Mutating a minibinder against a MarR-type HTH protein

The target was an HTH marR-type domain-containing protein from Bacillales, with this sequence, which may represent one domain: MKNLVFHEMHQKARLSNKEVNEALKDFGLYSAQWSILFCLKRFGIMTQTEIWQYLNVEAPTVTRTLVKLEQRNFIIRKEGKDKRERIVELTEEAMYLIPKIEGKIAEVEGRLLQSLSDNEVNELTRLLKKLGKDYE

The starting design was a minibinder of 66 residues: MDPELERLFREFLAAIASGDPERVRAAGFRAMMRAVDVGASEAEIDYARSLGFKKYRRGAERARRQ

The predicted pose of the binder on its target:
């Protein structure tokens, strides 16, 4: 059995990441930083653990990225009632900036998806969500 | 409606009734994550997030005054 689907996934993920990073330059951001801002915009208030688990990224990498976002006043971090847990929120400054970033990202995504119909995009999304579901 | 989303939303509402800000936050996050996974609209997601944030903030402010 050929393993071409994972080869294509890796290649397209690298392409997408490259194009998104180029688009983010105008905002002084990298795709890792945007990923965190995006999930906070979508899900609201999250712990650091929830962030790195959702993004499937190593915890130290998320911590370094959160430090940079905090330094730029895009997030705040609070201790929860459990001292080992950090609660992360978007600032008002980030909330105003995110729609502009979303617009630029939408242009990039539109170009990357232009060869697919709406039905094909929906089906691809469905298939990707199905992948690995019964892994354990 | 997706059965797991229904269950998570019921847990979210129960957390809101409890007044515990951490329960509200965590239950809201789990419900929101499932809603995105099953394709809920952005308007529905925005509404639920706003409700959860409002209830979390009120509970957290009360807890700090104690």
């Amino acid at each position: 059995m050929k393993n071409l689907v994972f080869h294509e996934m890796h290649q397209k993920a690298r392409l997408s990441n490259k194009e998104v990073n180029e688009a983010l330059k105008d905002f002084g951001l990298y795709s890792a930083q945007w990923s965190i801002l995006f999930c906070l915009k979508r899900f609201g208030i999250m712990t650091q653990t929830e962030i790195w688990q959702y993004l499937n990224v190593e915890a130290p990498t998320v911590t370094r990225t959160l430090v940079k976002l905090e330094q730029r006043n895009f997030i705040i971090r609070k201790e929860g009632k459990d001292k080992r847990e950090r609660i992360v929120e978007l600032t008002e400054e980030a909330m105003y900036l995110i729609p502009k970033i979303e617009g630029k990202i939408a242009e990039v995504e539109g170009r990357l998806l232009q060869s697919l119909s709406d039905n094909e995009v929906n089906e691809l999304t469905r298939l990707l969500k199905k992948l690995g579901k019964d892994y354990e | 409606m997706d059965p797991e989303l229904e269950r998570l939303f019921r847990e979210f509402l129960a957390a809101i009734a409890s007044g515990d800000p951490e329960r509200v936050r965590a239950a809201g996050f789990r419900a929101m994550m499932r809603a995105v996974d099953v394709g809920a609209s952005e308007a529905e997601i925005d509404y639920a997030r706003s409700l959860g944030f409002k209830k979390y903030r009120r509970g957290a402010e009360r807890a700090r005054r104690q």

The site centred on a target loop containing G44, I45 and M46. Just before the loop, K41, R42 and F43 ended a helix, while helical E50 and Y54 and the strand residue I87 lay nearby. From its second helix, the binder presented R25, F29, M32, M33 and V36, the last also making a backbone hydrogen bond to target K129. From its third helix it presented E42, R49, F53 and Y56.

All structures and binding effects described here came from computational prediction, and none from a laboratory measurement. Each mutant was made from the best design so far, called the baseline, and compared with it.

1. R34L was a predicted loss for binding. Binder R34, in the second helix, had no consistent contact with the target, yet with leucine there the binder could no longer be placed reliably. The contacts did not explain this result, although the arginine may have helped the binder's own structure. The starting design remained the baseline.

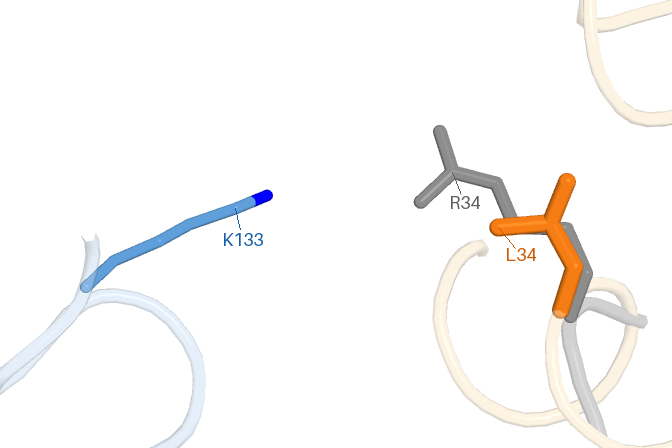
Binder mutation R34L near target K133, with the old side chain in gray, the new one in orange and the target in blue. Throughout, dashed lines are the polar contacts of just the one model drawn; the description keeps to bonds found in a majority of the models.

2. When M33K was introduced into the baseline, modelled binding improved. Methionine at this second-helix position had rested against target Y54, and lysine did the same, so the contacts alone offered no reason for the gain. Lysine has a long hydrocarbon stem that can lie along an aromatic ring while its charged tip stays in water, which may have suited this spot. M33K was carried forward.

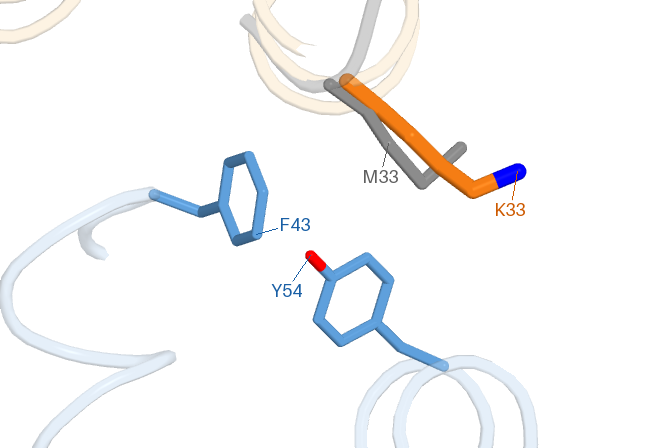
Binder mutation M33K with target F43 and Y54.

3. The expected effect of F53I on affinity was beneficial. In the binder's third helix, phenylalanine had touched target I45, whereas isoleucine lay against both G44 and I45. Binder R57, a helical turn away, also gained a salt bridge with target E89. The smaller, branched side chain plausibly fitted the loop more closely and let that charge pair form. F53I joined M33K in the baseline.

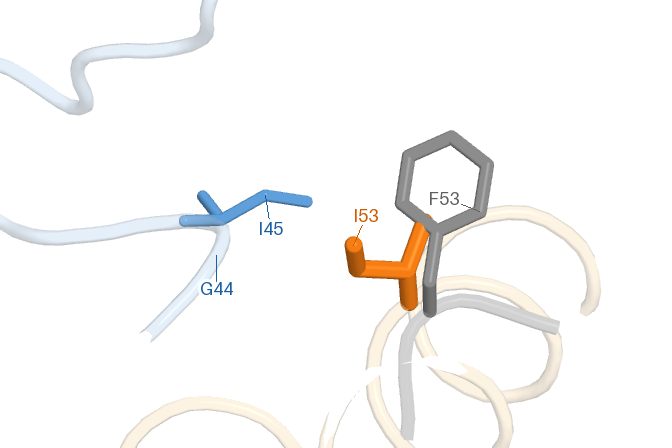
Binder mutation F53I beside target G44 and I45.

4. Per the model, binding after R49W moved sharply downward from the baseline. Binder R49, in the third helix, had hydrogen-bonded to the backbone of target K41 and R42 while lying against F43 and G44. The tryptophan mutant had no dependable bound arrangement and was discarded. The end of a helix exposes carbonyl oxygens that suit arginine's flexible reach and hydrogen-bond donors, and a rigid indole probably could not serve them in the same way.

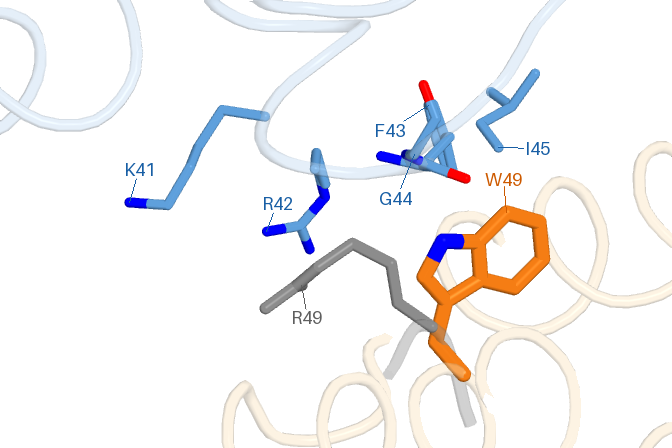
The R49W mutant laid onto the earlier design's pose, with target K41, R42, F43, G44 and I45.

5. R25M was a large loss for predicted binding. From the second helix, binder R25 had leaned on target I45 and I87 and formed a salt bridge with E50. With methionine, the model could not settle on a complex. Methionine is long and hydrophobic enough to imitate arginine's stem but carries no charge, which suggested that the pairing with E50 mattered. The baseline kept R25.

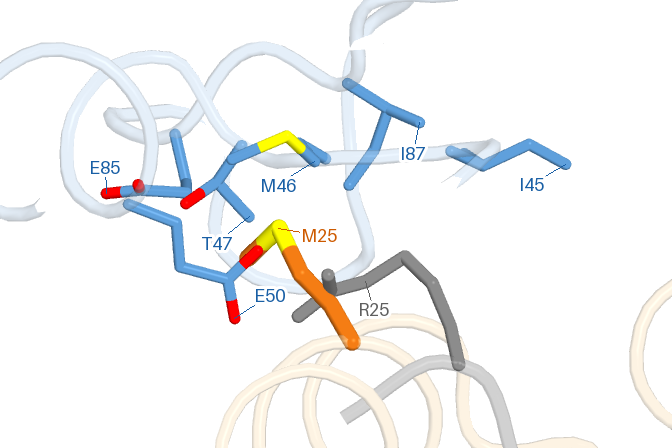
The R25M mutant superimposed on the earlier design's pose, with target residues including I45, E50 and I87.

6. Introducing F29Y left computed binding essentially unchanged. Binder F29, in the second helix, had nestled against target F43, M46 and E50, and tyrosine kept those same partners. The shared six-membered ring seemed to do the work, with the added hydroxyl tolerated but bringing no evident benefit. The mutation was not adopted.

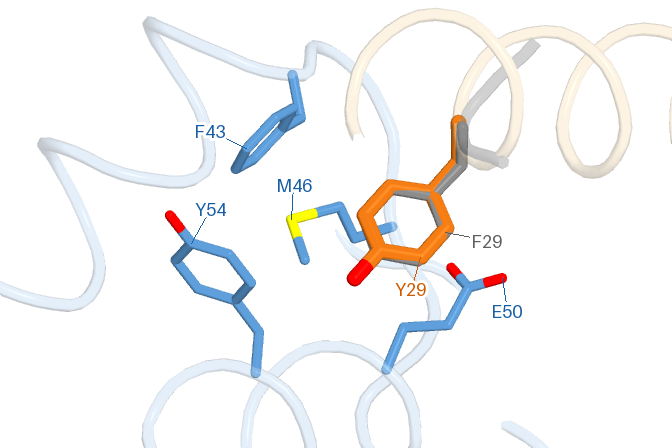
Binder mutation F29Y among target F43, M46, E50 and Y54.

7. The predicted effect of R49E on affinity was strongly detrimental. The binder's arginine had bonded to the backbone of target K41 and R42, and the glutamate mutant could not be positioned with any certainty. An acid might look attractive beside these basic residues, but the existing hydrogen bonds went to their backbone. A carboxylate cannot donate to carbonyl oxygens and would probably be repelled by them. R49 stayed.

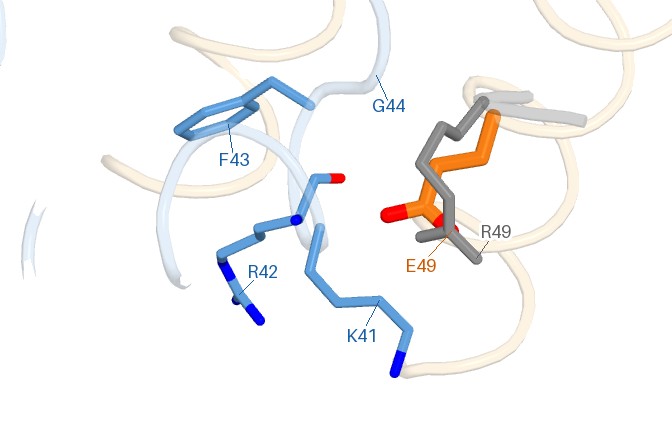
The R49E mutant laid onto the earlier design's pose, with target K41, R42, F43 and G44.

8. After I53N, modelled binding moved downward. Binder I53 had covered target G44 and I45, while asparagine touched only I45. Elsewhere, binder F29 gained contact with target Y54, but this did not make up the difference. A polar amide was probably a poorer match than isoleucine for this nonpolar stretch of loop, so being smaller than phenylalanine did not appear sufficient. I53 was retained.

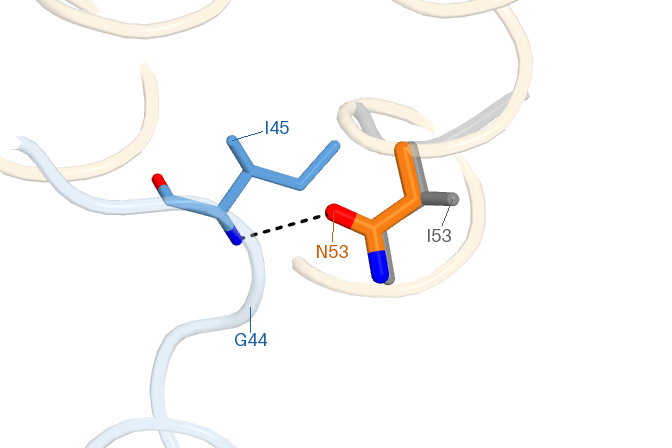
Binder mutation I53N beside target G44 and I45.

9. M32R was a computed loss for binding. Binder M32, in the second helix, had sat against target F43. Arginine kept that contact and added a hydrogen bond to the F43 backbone, while binder R49 lost its bond to the backbone of target R42. One possible reading was that a second arginine at the same helix end cost more in crowded charge and lost hydration than its new bond repaid. The baseline kept methionine.

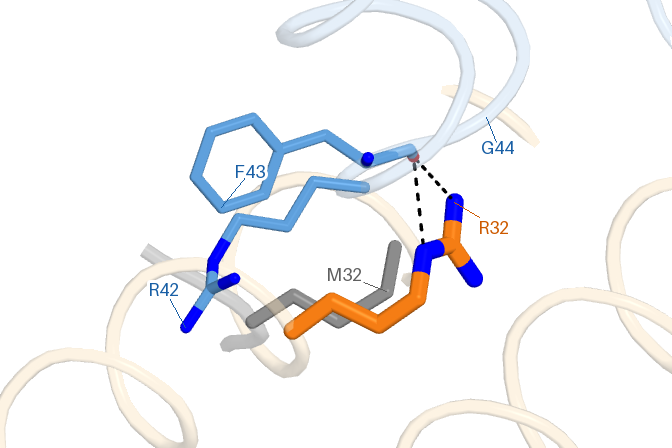
Binder mutation M32R with target R42, F43 and G44.

10. When E42W was introduced, predicted binding weakened. Binder E42, in the third helix, had formed a salt bridge with target R42, and tryptophan found no lasting contact in its place. Binder R49 also lost its packing against target F43, as did binder I53 against target G44. Swapping the charge partner for a bulky ring may have shifted how the whole helix sat. The mutant was set aside.

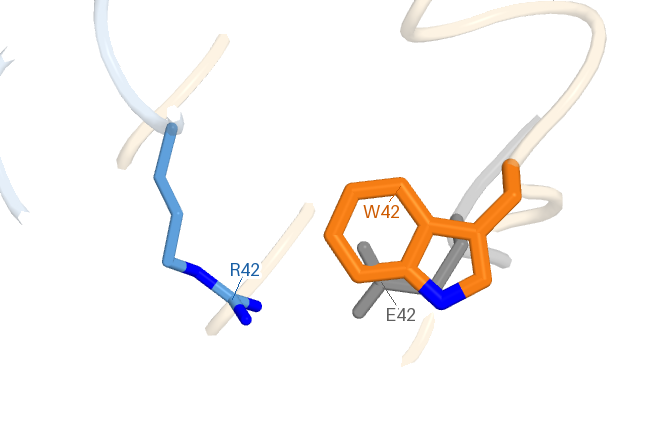
Binder mutation E42W near target R42.

11. For G59Y, no appreciable effect on affinity was expected. Neither glycine nor tyrosine at this position in the binder's third helix made a persistent contact with the target. The extra aromatic surface apparently lay too far from the site to be useful, and the baseline stayed as it was.

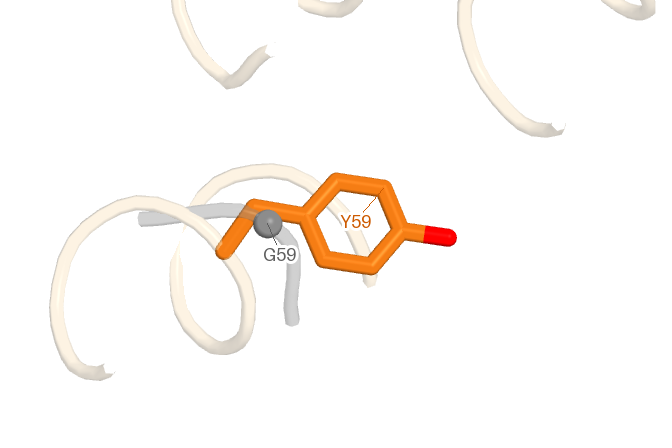
Binder mutation G59Y, with no target residue close enough to be drawn.

12. According to the model, binding fell steeply after R25I. Binder R25 had spanned target I45, I87 and E50, whereas the isoleucine mutant yielded no trustworthy complex. Placing an isoleucine beside the target's own might seem a natural hydrophobic match. Like methionine, however, it could not pair with E50, and it also lacked arginine's reach, either of which may have contributed. It was not kept.

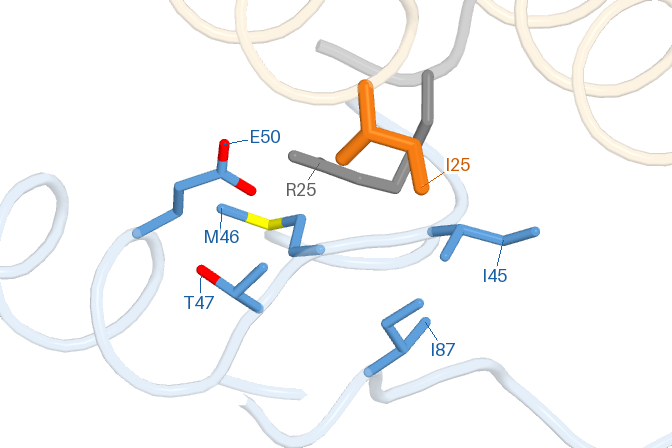
Binder mutation R25I with target I45, M46, T47, E50 and I87.

13. R25Y was a large predicted loss for binding. The binder's placement became uncertain once tyrosine replaced the arginine that had touched target I45 and I87 and paired with E50. Tyrosine offered both a broad packing surface and a hydrogen-bond donor, but no positive charge. That missing charge was common to all three replacements and was the simplest explanation for their results. R25 remained.

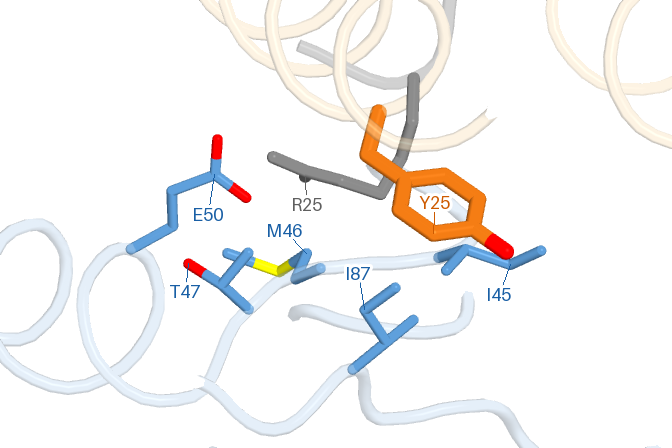
Binder mutation R25Y with target I45, M46, T47, E50 and I87.

14. With V36Y introduced, modelled binding stayed about the same. Binder V36, in the second helix, had contacted target R42 and F43 and made a backbone hydrogen bond to K129. Tyrosine preserved the packing and bonded to the R42 backbone instead, while binder E42 lost its salt bridge with that same arginine. The gains and losses may have roughly cancelled, and valine was retained.

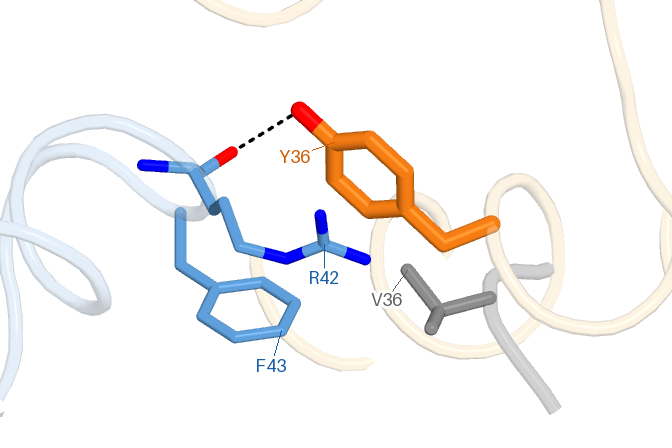
Binder mutation V36Y beside target R42 and F43.

15. The computed effect of F29H on affinity was severely detrimental. Binder F29 had fitted against target F43, M46 and E50, but histidine left the binding geometry unresolved. Since tyrosine had been tolerated, the position seemed to need a larger, mostly hydrophobic ring, which the smaller and more polar imidazole could not supply. F29 stayed in the baseline.

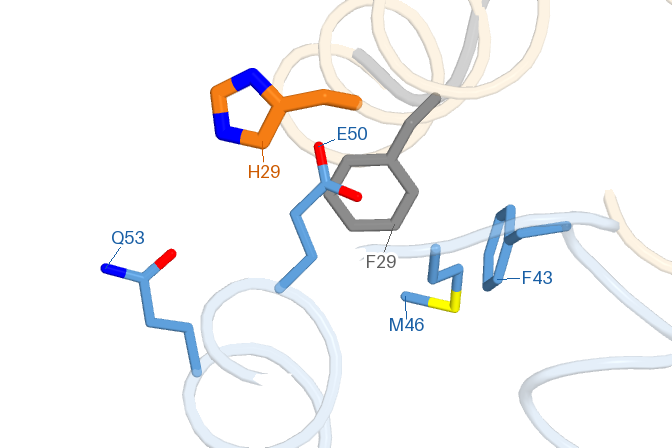
Binder mutation F29H among target F43, M46, E50 and Q53.

16. Per the model, binding after G52Q moved upward. Binder G52, in the third helix, had made no regular contact with the target, whereas glutamine reached the loop and hydrogen-bonded to the backbone of target I45. Binder R49 gave up its bond to the backbone of target R42, so that particular bond appeared dispensable. The gain probably came from the new loop contact, perhaps helped by glutamine's greater preference for helices. G52Q was carried forward.

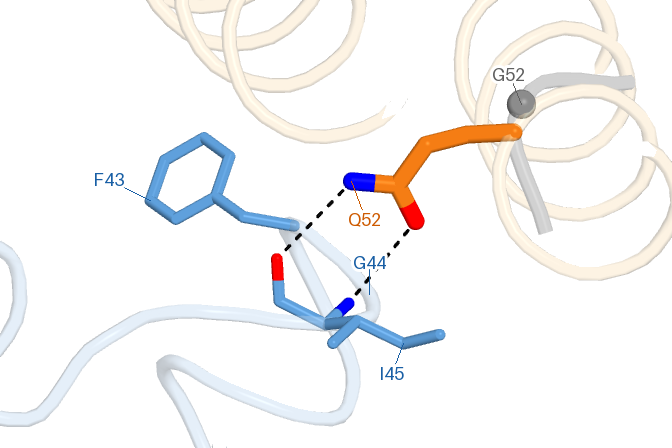
Binder mutation G52Q with target F43, G44 and I45.

The best design overall combined M33K, F53I and G52Q. It was predicted to bind far better than the starting design, and its interface was modelled with confidence.

Its sequence was: MDPELERLFREFLAAIASGDPERVRAAGFRAMKRAVDVGASEAEIDYARSLQIKKYRRGAERARRQ

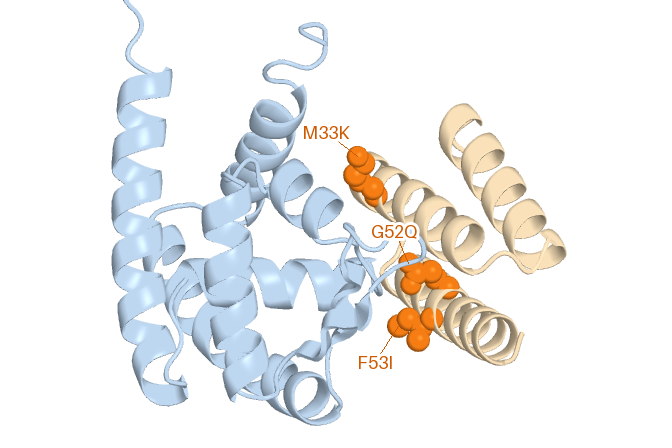
The whole final complex, with the target in pale blue, the binder in pale orange and the side chains changed by M33K, G52Q and F53I as orange spheres.

For this target, the predictions favored a binder that held the G44 to M46 loop between two arginines. Binder R25 paired with target E50, lay across I45 and I87 and, in the final design, bonded to the I45 backbone. Binder R49 engaged the backbone at the helix end around target K41. Alongside these, position 29 needed a ring such as phenylalanine or tyrosine against target F43 and M46.

Around that core, the predictions favored a compact hydrophobic side chain at binder position 53, a glutamine at 52 to reach the loop backbone, and lysine over methionine at 33 against target Y54. Binder M32 and V36 covered target F43, and binder Y56, which was never varied, rested on target I45. Salt bridges from binder E42 to target R42 and from binder R57 to target E89 completed the interface.

The changes most worth avoiding, by these predictions, were replacing R25 or R49 and putting histidine at 29. Smaller penalties came from a polar amide at 53, arginine at 32, tryptophan in place of the acid at 42, and leucine at 34, even though R34 had no regular partner on the target. Tyrosine at 36 or 59 was tolerated but brought no predicted advantage.